# Substitutions in a nanobody against KaiB

The target is the bacterial circadian clock protein KaiB: MNHDFVRLRLYVAGDSPNSQQARKNLQAFCEKHLVGCHVLEIVDVLLSLEQALEDGILMTPALVILSASPLRTVIGTLSDPQVVLNALQLAGIER

The starting nanobody, numbered sequentially along its chain: QVQLVESGGGSVQAGGSLRLSCAASGNTDSIDVMGWFRQGPGKEREGVASIAKSDDEPYYTDSVKGRFTISQDNAKNTIYLQMNSLKPEDTAMYFCAGLVLESANSLYSILTLYWGRGTQVTVSS

Backbone model:
């Protein structure tokens, strides 16, 4: 089975509860569905204001699928893994 | 509501120094990050430096590292930008920005950005 290599970025805001939940959920998602075929970057908007503004982030947590064209963003805690799977499918990324 | 007022801009010869200040008023307890952006002639606005209220680590864009220092005085709700070894390419309108993070619900928070009016810095060769 061939899997596309997936580049992901999660924008978070410090230790806020919804950001911490998204980190946990996304790490679990990647371990279950994207083992060996992903790169995940965490960007804390409290530490890097410019990067969040350049990428147009208005809400956190925000998952950006960098491998998508156009870029696709999923907002929220990512508690339902099907939401992330659907976003990857809509981005044309083969699992 | 948050209001940001910059001061300290002006003209200086290359190699000189300036210190910018940005005072916040209004609902200042809600501000999570303050920082400086600049826009030079014919260029897009770019970030210069920022600092979170928690003060983990200041951020600087590469072109100003070692020359500029951002600092904060939380008792006065004020940040500063010490600009040393100024170059003509530092000429720009400098804007103060403040980021407010507000939890809209348990799923996400909304980022609201407030801007000052800007203060002009002109560096002559």

All structures and binding changes here come from a computational model assessing predicted interfaces, and none is measured.

## Leu111Asp

Under Leu111Asp, the predicted interface becomes far weaker than in the starting design, the first reference. The binder's Leu111, in CDR3, lies against target Val45, Leu58, Met59 and Thr60 and forms a backbone hydrogen bond with Leu58. With aspartate, the model cannot place the binder reliably. A charge is probably too costly to bury in this largely nonpolar patch, and leucine stays.

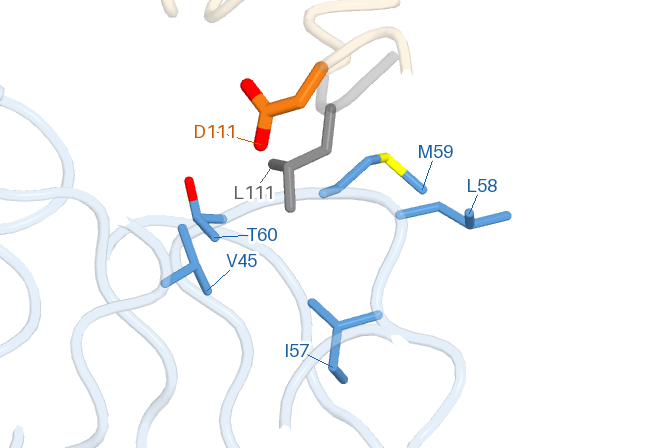
Leu111Asp overlaid on the reference pose near target Val45, Leu58, Met59 and Thr60, with the old side chain gray, the new one orange and target residues blue. Dashes in these pictures mark polar contacts in a single prediction; only those that persist from model to model count as bonds in the text.

## Leu107Asn + Thr112Ile

Leu107Asn + Thr112Ile merits a look, as it improves predicted binding. In CDR3, Leu107 offers only a backbone hydrogen bond to target Thr77. Asn107 keeps it, adds hydrogen bonds to that residue's backbone and side chain, and rests against Gly76. Position 112 makes no consistent target contact before or after, while binder Tyr59 gains contact with target Glu50. The amide suits this polar spot, but the pair does not show which substitution matters. Both enter the reference.

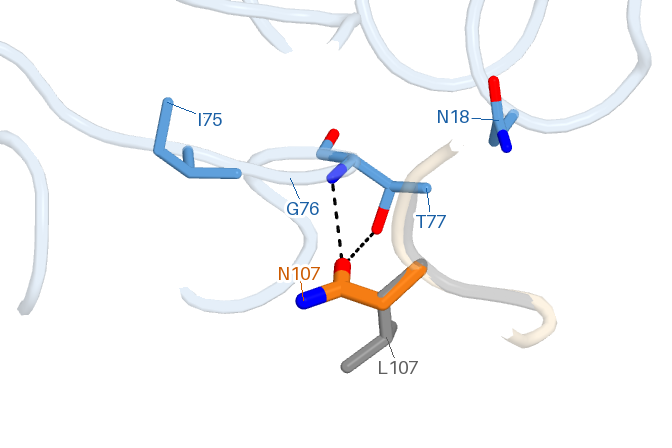
Leu107Asn beside target Ile75, Gly76 and Thr77.

## Val33Ala + Asn107Leu

Val33Ala + Asn107Leu leaves the binder's modelled hold looser than the reference's. In CDR1, Val33 touches target Leu46 and Leu49, whereas alanine reaches only Leu46. Leu107 retains just the backbone bond with target Thr77. Binder Tyr59 moves from target Glu50 to Leu47, and binder Leu99 picks up Leu46. Either substitution could account for the decline, and the mutant is dropped.

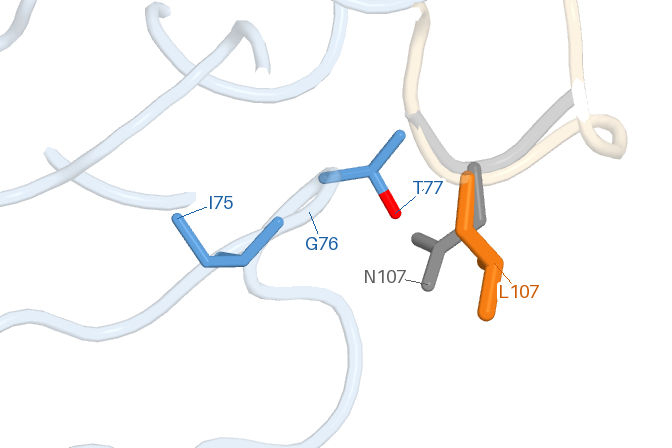
Asn107Leu beside target Ile75, Gly76 and Thr77.

## Leu113Trp

For Leu113Trp, the computed effect on binding is favorable. In the reference, this CDR3 leucine contacts only target Leu53, while tryptophan spans Leu49 and Leu53. The broad indole ring probably covers more of the helix's nonpolar face, outweighing the loss of binder Tyr59's hydrogen bond and packing with target Glu50. This mutant becomes the reference.

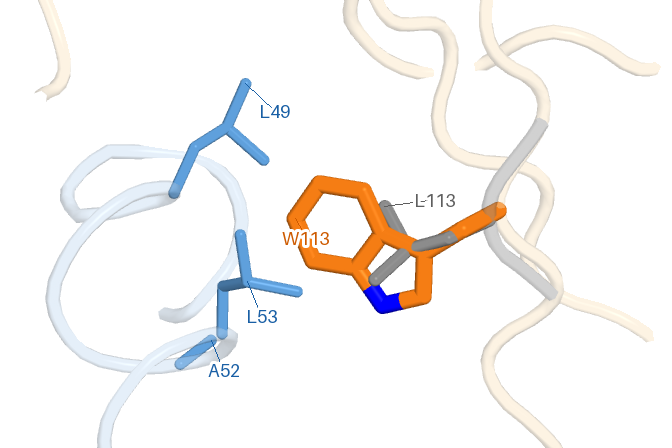
Leu113Trp against target Leu49, Ala52 and Leu53.

## Ser106Tyr + Asn107Tyr

Given Ser106Tyr + Asn107Tyr, the binder is expected to bind about as well as the reference. Ser106 only grazes target Asn18 and Thr77, and tyrosine adds a similarly faint contact with Gln21. Tyr107 keeps the backbone bond with Thr77 but gives up asparagine's other contacts, and binder Leu101 loses target Leu46. Those contacts may be dispensable, or the substitutions may offset each other. Neither is kept.

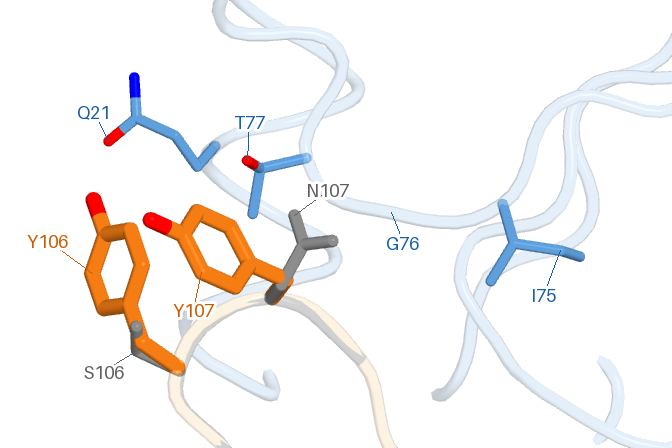
Ser106Tyr and Asn107Tyr near target Gln21, Ile75, Gly76 and Thr77.

## Ser109Asn

With Ser109Asn, the predicted interface is neither appreciably stronger nor weaker. At this CDR3 position, serine and asparagine each hydrogen-bond to target Asn18 and pair backbone to backbone with Thr60. Either small polar side chain appears adequate, and the reference keeps serine.

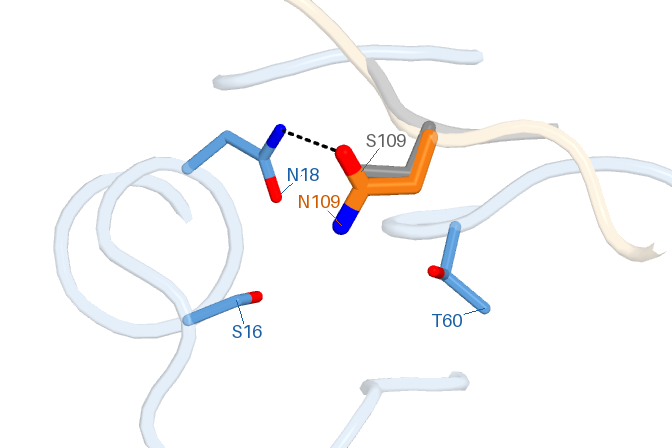
Ser109Asn near target Ser16, Asn18 and Thr60.

## Val33Ile + Leu111Ile

Val33Ile + Leu111Ile merits a look, as it severely impairs predicted binding. Ile33 touches target Leu46 and Leu49 just as valine does. Ile111 preserves the reference's contacts with target Val45, Ile57, Leu58 and Thr60, including the backbone bond, but loses Met59. Branching next to the backbone may fit this site poorly, although so small a contact change hardly explains the drop, and Ile33 may contribute. Both are discarded.

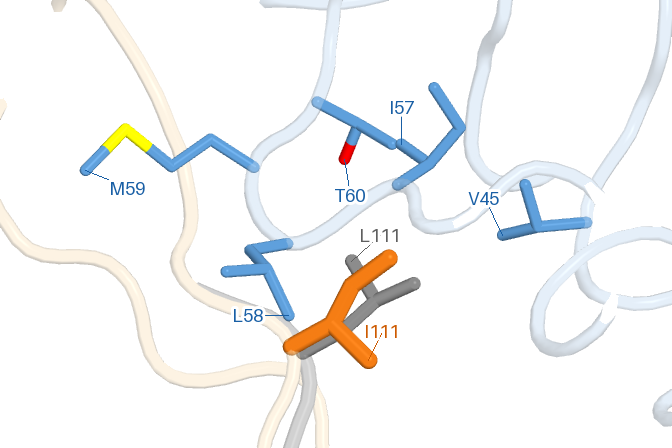
Leu111Ile among target Val45, Ile57, Leu58, Met59 and Thr60.

## Val33Ala + Ala52Lys

Val33Ala + Ala52Lys tightens the modelled hold on the target relative to the reference. The binder's Ala52, in CDR2, merely brushes target Leu46. Lysine lays its aliphatic stem against that leucine and forms a salt bridge with target Asp44. Ala33 again keeps Leu46 and loses Leu49. Nearby, binder Asp32 gains contact with target Leu46, binder Glu57 meets target Leu47, and binder Ser50 hydrogen-bonds to the Leu47 backbone.

Since Val33Ala also appears in a mutant that fares worse, lysine is the likelier source of the gain, though alanine may make room for it. Both join the reference.

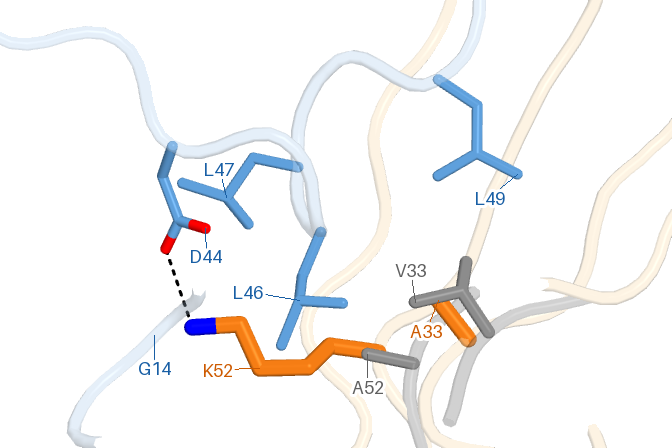
Val33Ala and Ala52Lys near target Asp44, Leu46, Leu47 and Leu49.

## Asp32Phe

For Asp32Phe, the computed effect on binding is strongly unfavorable. Phenylalanine at this CDR1 position touches target Leu46, as aspartate does. However, binder Lys52 loses its salt bridge with target Asp44, and binder Ser50 and Glu57 lose target Leu47. The bulky ring, or the missing charge, probably unsettles the neighboring CDR2 contacts. Aspartate stays.

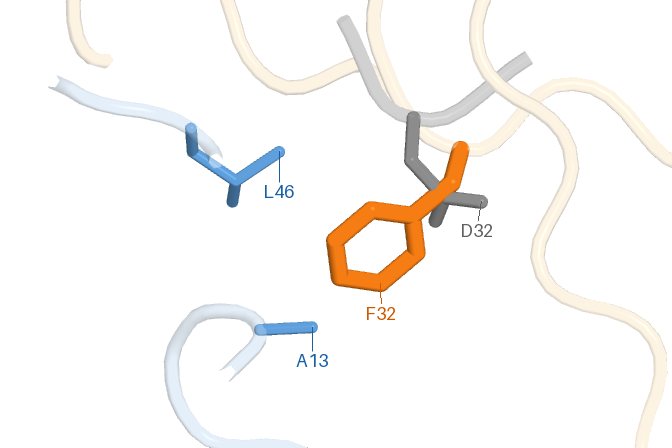
Asp32Phe near target Ala13 and Leu46.

## Leu99Phe

If the binder carries Leu99Phe, it is predicted to bind worse than the reference. In CDR3, Leu99 contacts target Leu49, and phenylalanine extends to Val45 and Leu46 as well. Meanwhile, binder Asp32 and Ala33 lose Leu46, and binder Ser50 loses its hydrogen bond to target Leu47. The ring seems to gain its contacts by crowding out others, and leucine is retained.

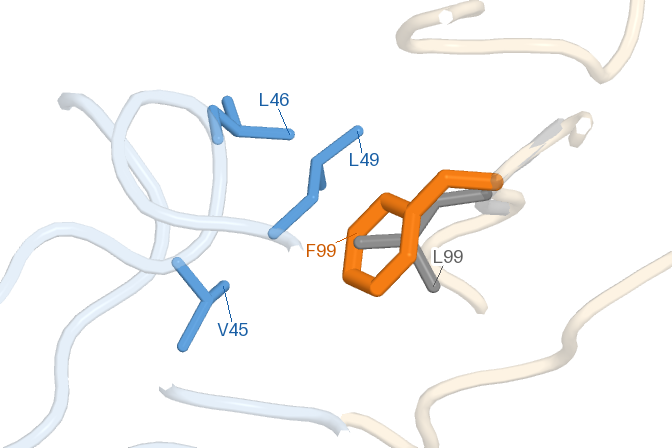
Leu99Phe against target Val45, Leu46 and Leu49.

## Tyr108Val + Leu111Tyr

Under Tyr108Val + Leu111Tyr, the modelled interface weakens sharply. In CDR3, Val108 still meets target Met59 and Ile75, with a smaller side chain than tyrosine's. Tyr111 keeps leucine's contacts except Met59. Binder Asn107 loses its backbone pairing with target Thr77, while binder Ala33 regains target Leu49. A poor fit at 111 could be shifting the loop, but lost surface at 108 could also matter. Neither is carried forward.

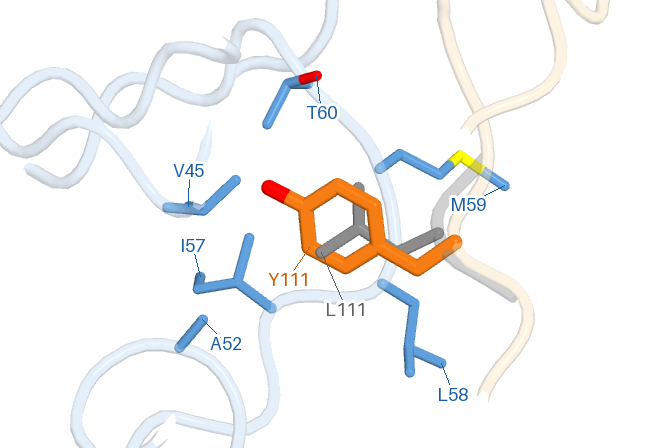
Leu111Tyr among target Val45, Ile57, Leu58, Met59 and Thr60.

## Ile110Val

Ile110Val merits a look, as it leaves predicted binding essentially unmoved. Both side chains at this CDR3 position only skim target Leu58 and Met59, so removing a methyl group probably sacrifices little buried surface. The reference keeps isoleucine.

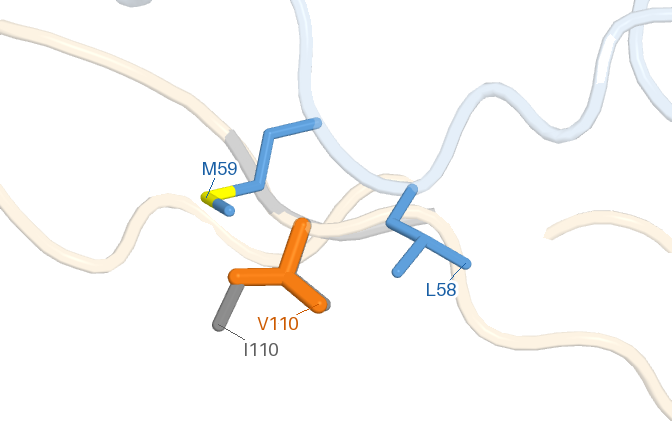
Ile110Val near target Leu58 and Met59.

## Asn107Ile

Asn107Ile leaves the computed hold about as it is in the reference. Isoleucine maintains contact with target Gly76 but makes none of asparagine's hydrogen bonds to Thr77. Tested alone, this substitution suggests that those bonds bring little net benefit, perhaps because water can satisfy the same groups. It also cautions against crediting them for the earlier gain with Leu107Asn + Thr112Ile. Asparagine remains.

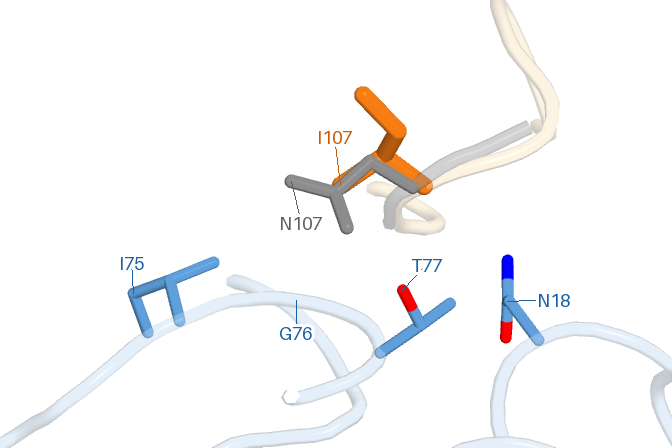
Asn107Ile beside target Ile75, Gly76 and Thr77.

## Leu101Phe + Ser106Gln

For Leu101Phe + Ser106Gln, the predicted effect on binding is unfavorable. In CDR3, Leu101 sits against target Ala13 and Leu46, and phenylalanine adds Ser16. Gln106, like serine, has only glancing contact with target Asn18 and Thr77. Binder Leu111 loses target Met59, hinting that the larger ring nudges the loop out of place, though the substitutions are not tested separately. The mutant is set aside.

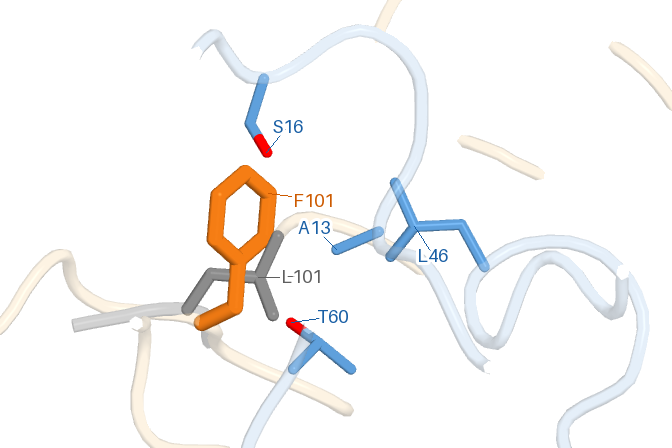
Leu101Phe near target Ala13, Ser16, Leu46 and Thr60.

## Leu111Glu

Given Leu111Glu, the binder is expected to bind far worse than the reference. Leucine nestles among target Val45 and residues Ile57 through Thr60, whereas glutamate yields no trustworthy model of the complex. Its extra length over aspartate does not help, consistent with a site that rejects a buried negative charge. Leucine stays.

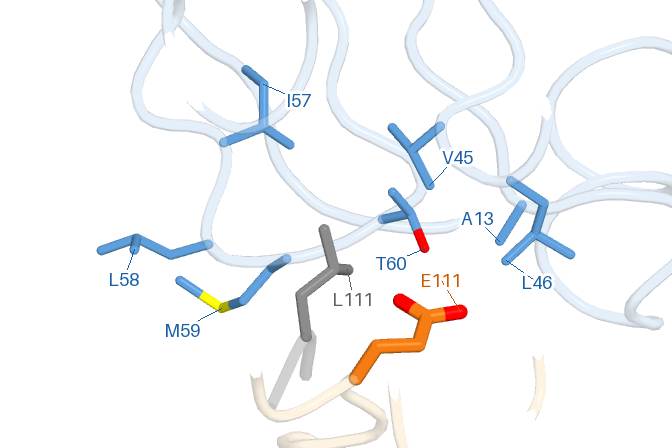
Leu111Glu overlaid on the reference pose near target Val45, Ile57, Leu58, Met59 and Thr60.

## Asp32Tyr + Asn107Phe

With Asp32Tyr + Asn107Phe, the predicted interface becomes much weaker. Tyr32 trades aspartate's packing against target Leu46 for fleeting contacts with Ala13, Gly14, Asp15 and Leu46. Phe107 retains only the backbone bond with target Thr77. The CDR2 contacts with target Asp44 and Leu47 disappear, just as with Asp32Phe. Because position 107 tolerates isoleucine, and tyrosine in one pair, position 32 is the likelier cause. Neither substitution is kept.

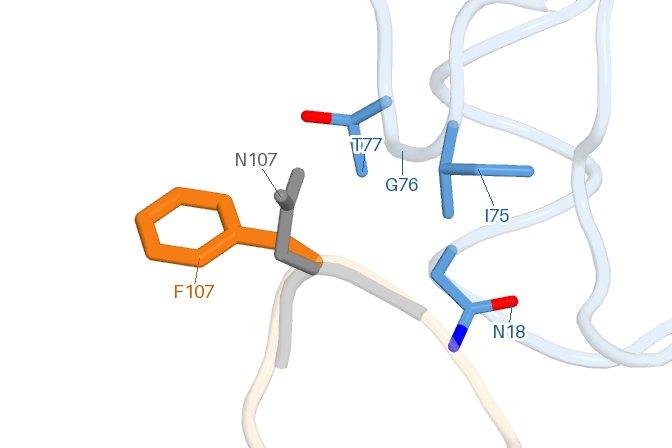
Asn107Phe beside target Ile75, Gly76 and Thr77.

## The resulting design

The best design carries Val33Ala + Ala52Lys + Leu107Asn + Thr112Ile + Leu113Trp. It has a confidently modelled interface and is predicted to bind far better than the starting nanobody.

Its sequence: QVQLVESGGGSVQAGGSLRLSCAASGNTDSIDAMGWFRQGPGKEREGVASIKKSDDEPYYTDSVKGRFTISQDNAKNTIYLQMNSLKPEDTAMYFCAGLVLESANSNYSILIWYWGRGTQVTVSS

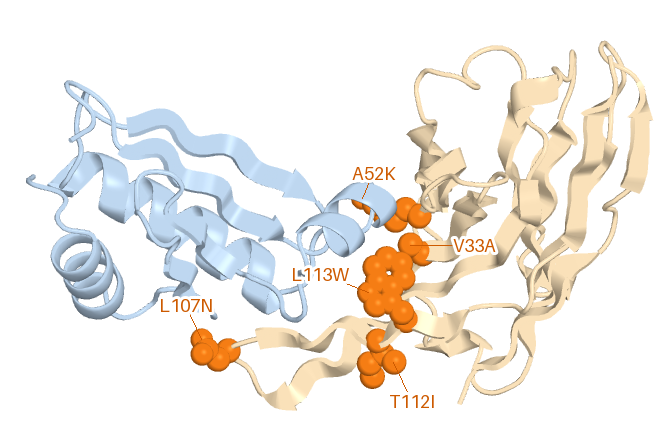
The final complex, with the target pale blue, the binder pale orange and the side chains that differ from the start as orange spheres.

## What KaiB wants from a binder

The predictions favor nonpolar side chains fitted closely to the target's loop and helix from Val45 to Thr60. Binder position 111 is best left as leucine: acidic replacements sharply weaken predicted binding, as do the pairs containing isoleucine or tyrosine there. Tryptophan is favored at binder position 113, covering target Leu49 and Leu53 alongside framework Phe37 and Trp115.

Around target Asp44, Leu46 and Leu47, the models favor binder Lys52 together with Ala33, with Asp32 preserved. Along CDR3, either serine or asparagine at 109 serves for target Asn18 and Thr60, and Tyr108 covers target Met59 and Ile75. Position 110 accepts valine, and 107 accepts asparagine or isoleucine. Asn107 is supported as a gain only together with Ile112.

The predictions argue against negative charge at binder position 111 and aromatic rings at 32, 99 and, less certainly, 101. In this design, extra bulk helps at 113 but is disfavored where it costs neighboring residues their contacts with target Leu46, Leu47 or Met59.